Side-chain replacements in a nanobody against an anti-sigma factor antagonist

The target was an anti-sigma factor antagonist from Alphaproteobacteria.

Target sequence: MELHESTQDGVTIIAPKGNINRATSPELQARLGPMVEEGRSVVVDLSEAATVSSAGLRVMFIIAKAAGENSKFVLASPNEMVADILNVTGFASLITVKDDVESAISYVNSQ

Starting nanobody, numbered sequentially along the chain: QVQLVESGGGSVQAGGSLRLSCAASGVNLAKATLGWFRQAPGKQREFVAAITFYGGREYYADSVKGRFTITRDNAKNTMYLQMDSLKPEDTAVYYCNADHDVFLFFDVDYWGQGTQVTVSS

Computed backbone of the complex, before any changes:
């Protein structure tokens, strides 16, 4: 799975490209898990994530639980379908979701 | 135990139509978000269309919007992809997908074996 990493205003941004599902989400967990366990805050830029399956959502929930109160784990820029799934499943009440990366960075840095 | 079986693939000239079917057993498609994906040789599997379990909203990749239609027949536990105005760029193996219940922490993605679609000019 293609994962682009960048830093903006001191915040780590991970941008997966393509489908986040059972086959691809283990790599996402392996990349993000250690970061949040170290206390780093992470924004996941979903702008190039075409789909997110239930397996993908489970991995993101696991990472969010690992972040706990020690760091912030924020999703940003979901497409219309992914945003609909996040809302319908109630997932957006469990993990912070922002409309764009800039809002996600502001959220991380305001805390 | 879950099985998804695609059918309806084949060869067609550009501008033609095909209808793909995905028959399911061991899973109730009415309770799943359903999708069609395709993979051309040497490329990654790409999203084509989806229909959500909630509200039955339909989503399409820009490259197929207006030409393809996803539908579901819950009585037959079968999903369809009507493909009209086919182009050579639509040539790929097409896979159906079912994603069932977000908060089950086990195997939640189901895939078919794929059906070949070939569009010649």
């Amino acid at each position: 799975m293609e994962l682009h990493e960048s830093t903006q205003d001191g915040v780590t941004i991970i941008a997966p490209k393509g489908n986040i599902n059972r086959a691809t989400s283990p790599e996402l967990q392996a990349r993000l898990g250690p970061m949040v366990e170290e206390g780093r805050s992470v924004v996941v830029d979903l702008s190039e994530a075409a789909t997110v399956s239930s397996a993908g959502l489970r991995v993101m929930f696991i990472i969010a639980k690992a972040a706990g109160e020690n760091s912030k784990f924020v999703l940003a820029s979901p497409n219309e379908m992914v945003a609909d799934i996040l809302n319908v499943t109630g997932f957006a009440s469990l993990i912070t979701v922002k409309d764009d990366v800039e809002s996600a960075i502001s959220y991380v840095n305001s805390q | 135990q879950v099985q998804l079986v695609e059918s309806g693939g084949g060869s067609v000239q550009a501008g033609g139509s095909l209808r793909l079917s995905c028959a399911a057993s061991g899973v109730n498609l009415a309770k799943a978000t359903l999708g069609w994906f395709r993979q051309a040789p040497g490329k990654q599997r790409e999203f084509v269309a989806a229909i959500t379990f909630y509200g039955g909203r339909e989503y399409y990749a820009d490259s197929v919007k207006g030409r393809f239609t996803i539908t579901r027949d819950n009585a037959k536990n079968t999903m369809y992809l009507q493909m009209d105005s086919l182009k050579p760029e639509d040539t790929a193996v097409y896979y159906c997908n079912a994603d069932h219940d977000v908060f089950l922490f086990f195997d939640v993605d189901y895939w078919g074996q794929g059906t070949q679609v070939t569009v010649s000019s």

All structures and binding outcomes here are predictions from modeled complexes, and none was measured.

The first mutant carried R57S in the nanobody's CDR2, where the arginine had formed a salt bridge with the target's E80. By the score it was about level with the starting design, which remained the baseline. The serine only grazed the target's D84, suggesting that the bridge added little in this setting.

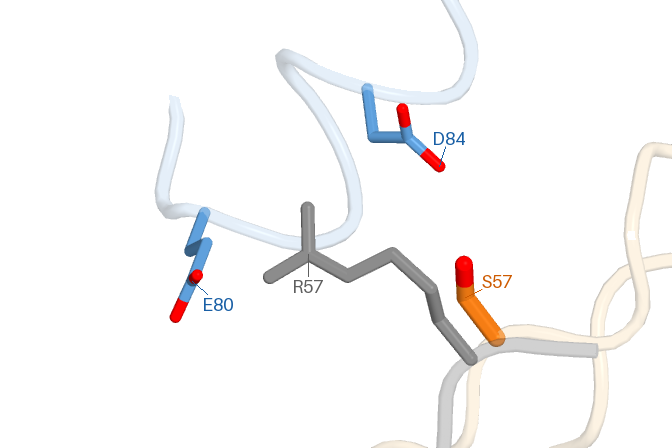
R57S with target residues E80 and D84, showing the old side chain in gray, the new one in orange and the target's residues in blue. Dashes in these pictures mark polar contacts in a single prediction; only those that persist from model to model count as bonds in the text.

Next came T52L, also in CDR2, replacing a threonine that had scarcely reached the target's D84. This mutant was far superior by the score and became the baseline. Leucine rested against the target's M81, D84 and I85, probably covering a largely hydrophobic helical patch better than the smaller, polar threonine could. Elsewhere, the binder's Y59 gained packing against target D84, while its D107 lost a salt bridge to target R22.

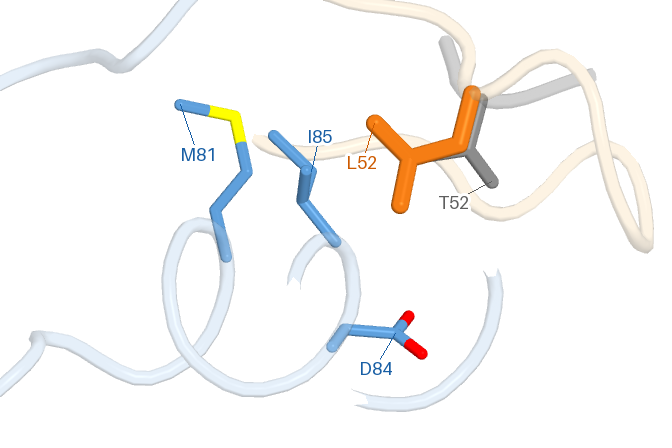
T52L beside the target's M81, D84 and I85.

Y59L was then paired with D109N in CDR3. The tyrosine had lain against the target's E80, M81 and D84, hydrogen bonding to D84, while the aspartate now only brushed target N21, R22 and S53. The pair proved far inferior by the score. No reliable pose emerged, so neither the new contacts nor each replacement's share of the loss could be established.

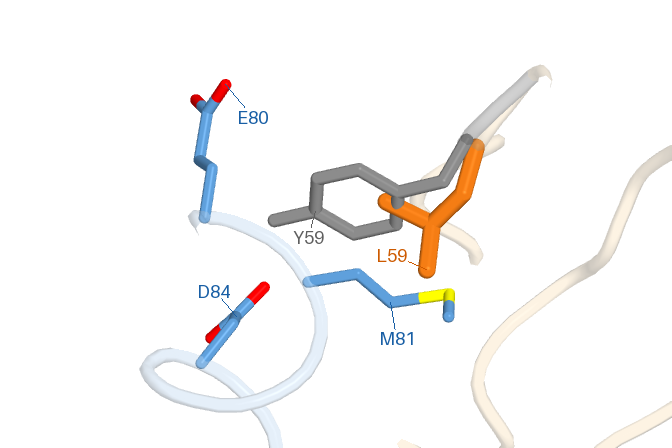
Y59L laid onto the earlier design's pose, with target E80, M81 and D84.

Another mutant combined D99L and V102D in CDR3. D99 had sat against the target's S53 and S54, hydrogen bonding to both the backbone and side chain of S54, and V102 had touched target S54 and T89. By the score, the result was far inferior to the baseline, and the complex could not be modeled with confidence. Leucine cannot make the aspartate's hydrogen bonds, a plausible cause, although this mutant alone could not separate the two replacements.

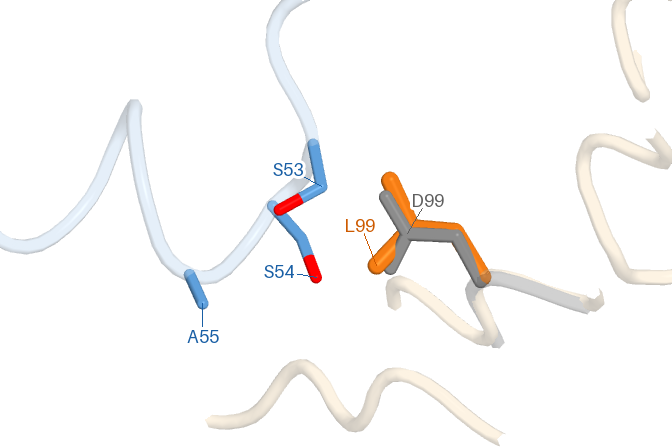
D99L laid onto the earlier design's pose, with target S53, S54 and A55.

Y59H changed the CDR2 tyrosine that lay across the target's E80, M81 and D84. The score was essentially unchanged, and the baseline stayed. Histidine kept all three contacts and the hydrogen bond to D84, so a smaller polar ring apparently could do the same job. Contact with target V88 passed from the binder's Y54 to its F53.

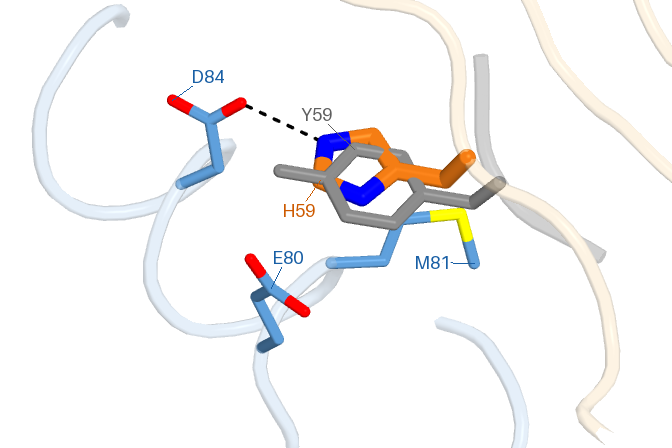
Y59H with the target's E80, M81 and D84.

V102D was then made alone, removing the valine that touched the target's S54 and T89. It was superior by the score and was carried forward. The aspartate itself barely met S54, but the neighboring binder residue F103 gained contacts with target S54, L57 and R58, so the benefit may have come from how the loop placed that ring. The result also pointed to D99L as the likely problem in the earlier pair.

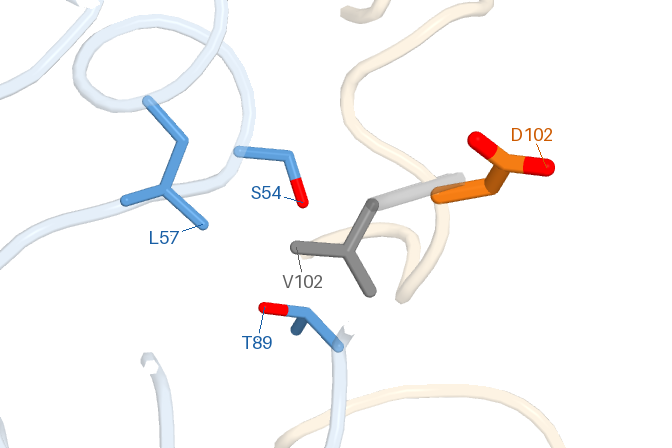
V102D near target residues S54, L57 and T89.

D102Q and V108E followed together, at CDR3 positions that had only skimmed the target's S54 and R22, respectively. This mutant was inferior by the score and was dropped. Neither new side chain found a lasting partner. The binder's D101 gained contact with target S54, but F103 lost its packing against S54, L57 and R58. That loss may explain the decline, though it could not be assigned to either replacement.

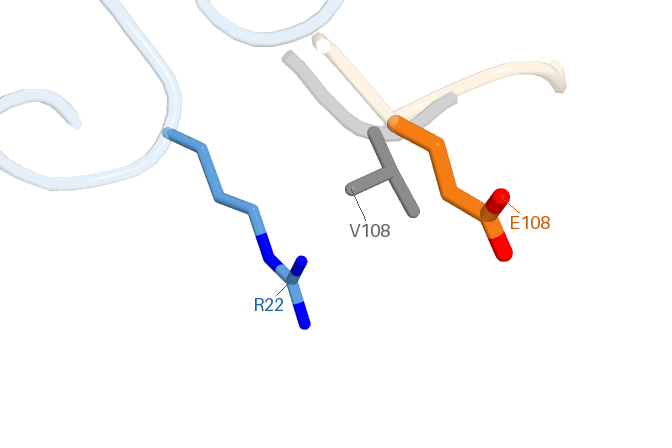
V108E and the target's R22.

D107T replaced a CDR3 aspartate that had been in marginal contact with the target's R22 and S54. The mutant scored about the same as the baseline and was not kept. Threonine made hydrogen bonds to R22, one through its backbone, and nestled against target S54, A55 and R58, while the binder's D101 reached target T89. The contacts did not explain why these additions brought no gain.

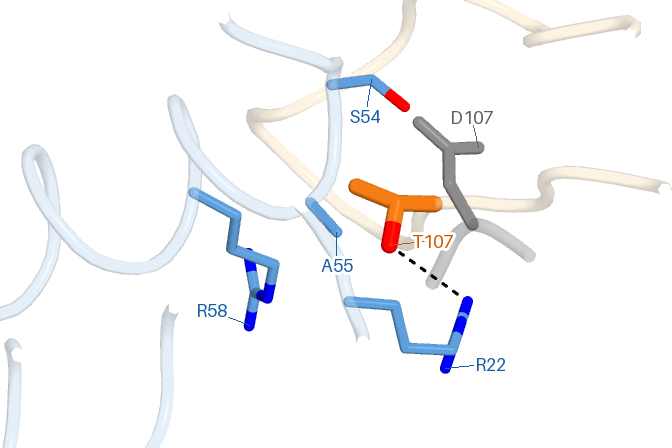
D107T among target residues R22, S54, A55 and R58.

Y59R came with D101N. The tyrosine had still been packed against the target's E80, M81 and D84, whereas D101 in CDR3 had lightly touched target S54 and T89. By the score, this combination was far inferior. Arginine nevertheless formed salt bridges with E80 and D84 and retained contact with M81, and the asparagine leaned on T89. Exposed charge pairs may have been a poor substitute for a packed ring, but D101N could also have contributed.

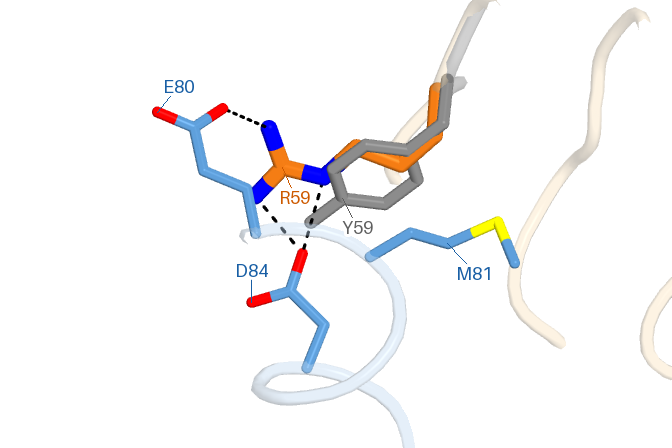
Y59R with target E80, M81 and D84.

D109T altered only the aspartate that hovered near the target's N21, R22 and S53. The mutant was far inferior by the score and yielded no trustworthy pose. The position evidently mattered more than its faint contacts implied, perhaps because its negative charge complemented R22, or because a branched threonine fitted the loop poorly.

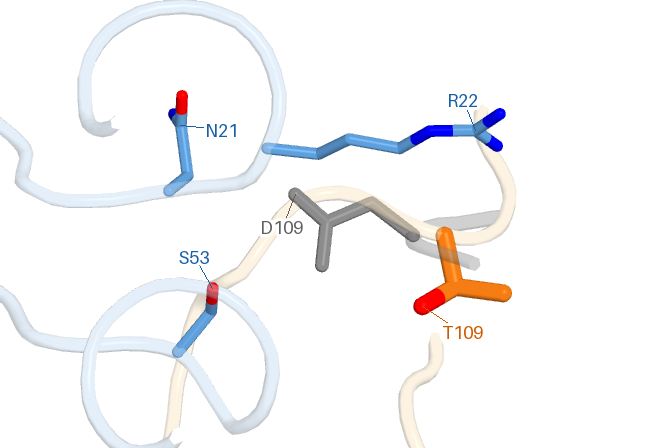
D109T laid onto the earlier design's pose, with target N21, R22 and S53.

R57K and D109E were made together, each preserving a charge. The arginine had been bridging to the target's E80 and D84, and the aspartate had barely reached target N21, R22 and S53. Superior by the score, this mutant became the baseline. Lysine kept both salt bridges, while glutamate packed against N21 and R22 and hydrogen bonded to the R22 backbone and to S53. The binder's D101 also gained contact with target T89. Glutamate's extra methylene probably supplied useful reach, although the pair left the credit unresolved.

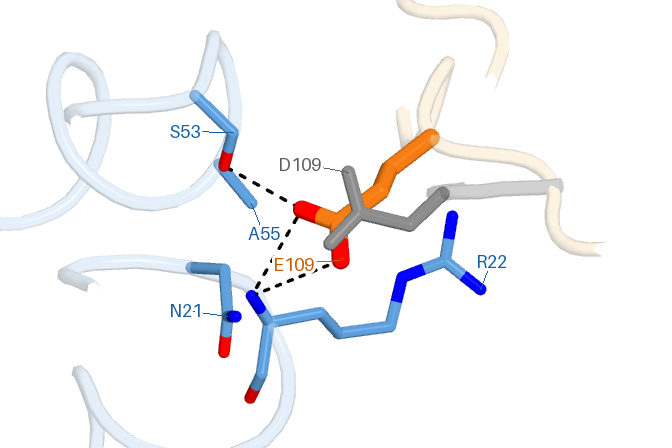
D109E beside the target's N21, R22, S53 and A55.

H100R changed a CDR3 residue whose backbone had hydrogen bonded to the target's S54. The score hardly moved, and histidine was retained. Arginine made the same bond, as might be expected of an interaction that did not use the side chain.

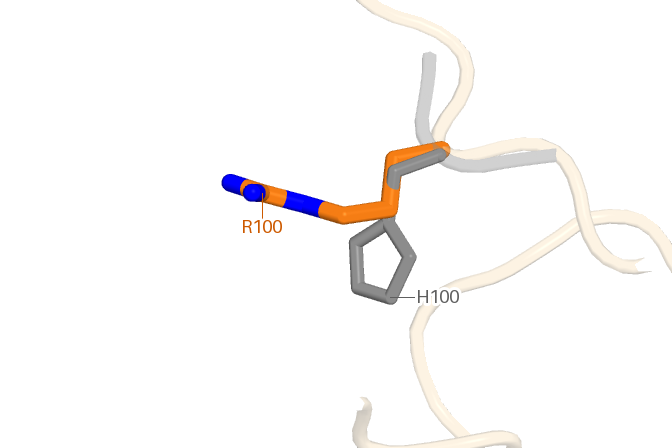
H100R, with no target residue close enough to be drawn.

D101L replaced the CDR3 aspartate resting on the target's T89. It was neither superior nor inferior by the score, leaving the baseline in place. Leucine packed against target S53, S54 and I85, and the binder's F105 picked up target F61. However, F103 lost its contacts with target L57, R58 and F61, so gains and losses along the loop may have canceled.

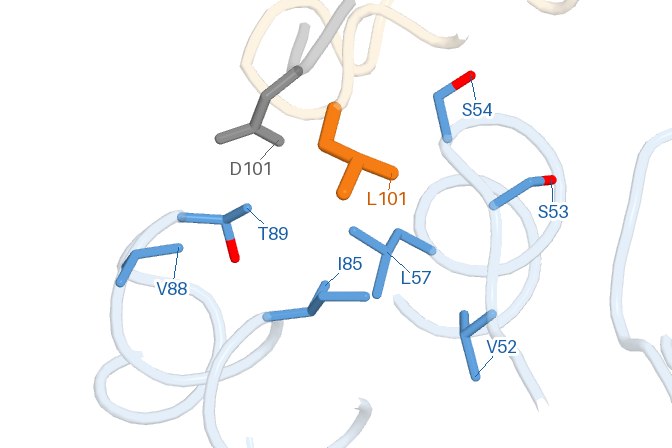
D101L with target residues V52, S53, S54, L57, I85, V88 and T89.

E58T in CDR2 was combined with F105R in CDR3. The binder's E58 had no consistent partner on the target, and F105 had bonded through its backbone to target R58. The two designs were comparable by the score, so neither replacement was adopted. Threonine likewise stayed out of contact and arginine preserved the backbone bond, suggesting that neither side chain mattered much to the interface.

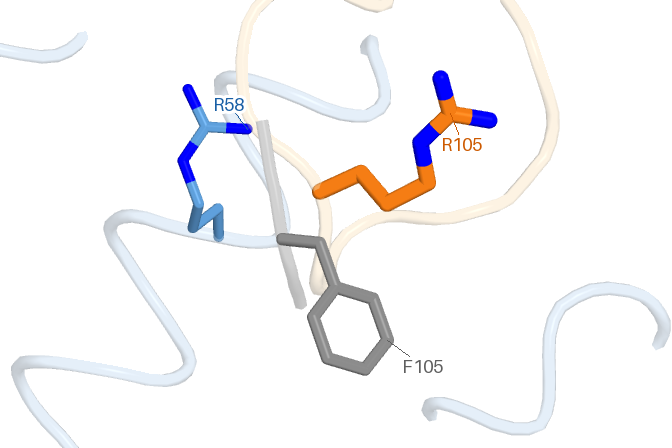
F105R next to the target's R58.

V108S put a small polar residue in place of a CDR3 valine at the fringe of the target's R22 and S54. By the score it was on a par with the baseline, which stood. Serine made the same glancing contacts, so there was probably little hydrophobic packing to lose.

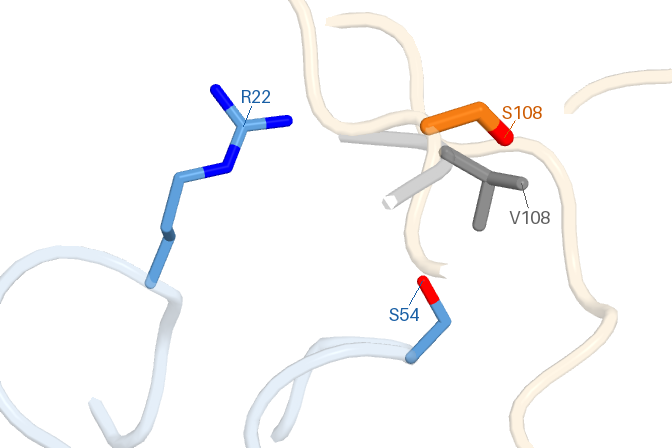
V108S near target R22 and S54.

E109D shortened the glutamate that had packed against the target's N21 and R22 and hydrogen bonded to R22 and S53, while leaving the binder's K57 in place. This mutant was inferior by the score, and glutamate stayed. Aspartate again only brushed those residues, and the binder's F37 lost contact with target N19, although D107 gained one with target R58. This reversal isolated position 109 and supported the idea that the longer acid had driven the earlier gain.

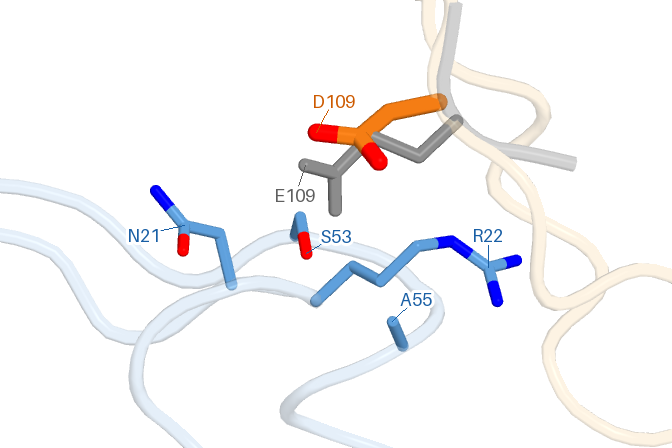
E109D with the target's N21, R22, S53 and A55.

F105Y added a hydroxyl to the CDR3 residue whose backbone bonded to the target's R58. It made no appreciable difference to the score and was not carried forward. The bond persisted, as it had with arginine, consistent with a position that worked mainly through its backbone.

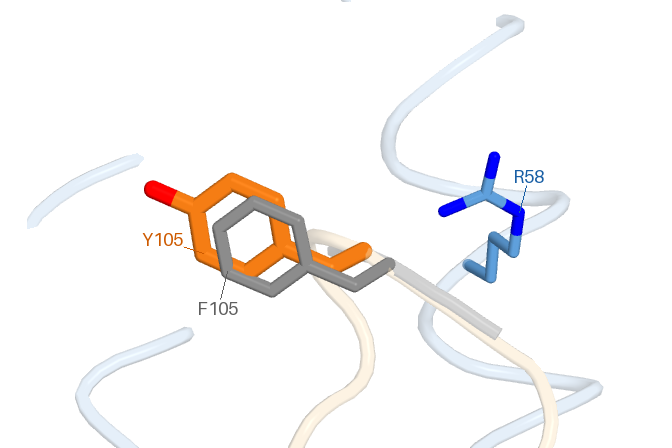
F105Y beside target residue R58.

The best design carried T52L, R57K, V102D and D109E. It was far superior to the starting nanobody by the score, and its interface was predicted with confidence.

Final sequence: QVQLVESGGGSVQAGGSLRLSCAASGVNLAKATLGWFRQAPGKQREFVAAILFYGGKEYYADSVKGRFTITRDNAKNTMYLQMDSLKPEDTAVYYCNADHDDFLFFDVEYWGQGTQVTVSS

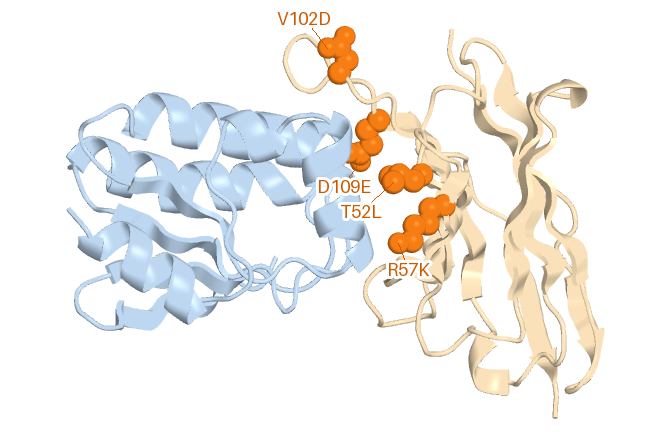
The whole final complex, with the target in pale blue, the binder in pale orange and the side chains that differ from the start as orange spheres.

Against the target's helical surface from E80 to T89, the predictions favored hydrophobic packing with a polar edge. Leucine suited binder position 52, ending up against target I85 and V88, with the binder's F53 and Y54 also covering V88. Position 59 did best with a ring able to hydrogen bond to target D84, either tyrosine or histidine. Salt bridges from position 57 appeared less important. The framework's F37, R45 and F47 contacted target N19, T51 and M81 between them, but were never varied.

In CDR3, the predictions favored keeping aspartate at 99 to bond with target S54, and glutamate at 109 to reach target R22 and S53. Aspartate was preferred to valine at 102, apparently helping to place F103, which finished against target S54, L57, R58, F61, F91 and L94. Binder positions 100 and 105 bonded through their backbones and tolerated other side chains.

The predictions argued against shortening the acid at 109 or exchanging it for threonine. Leucine at 99, leucine or arginine at 59, and D102Q with V108E also looked unfavorable, though that evidence came from paired replacements. Added contacts alone, as at 101 and 107, were not enough to improve predicted binding.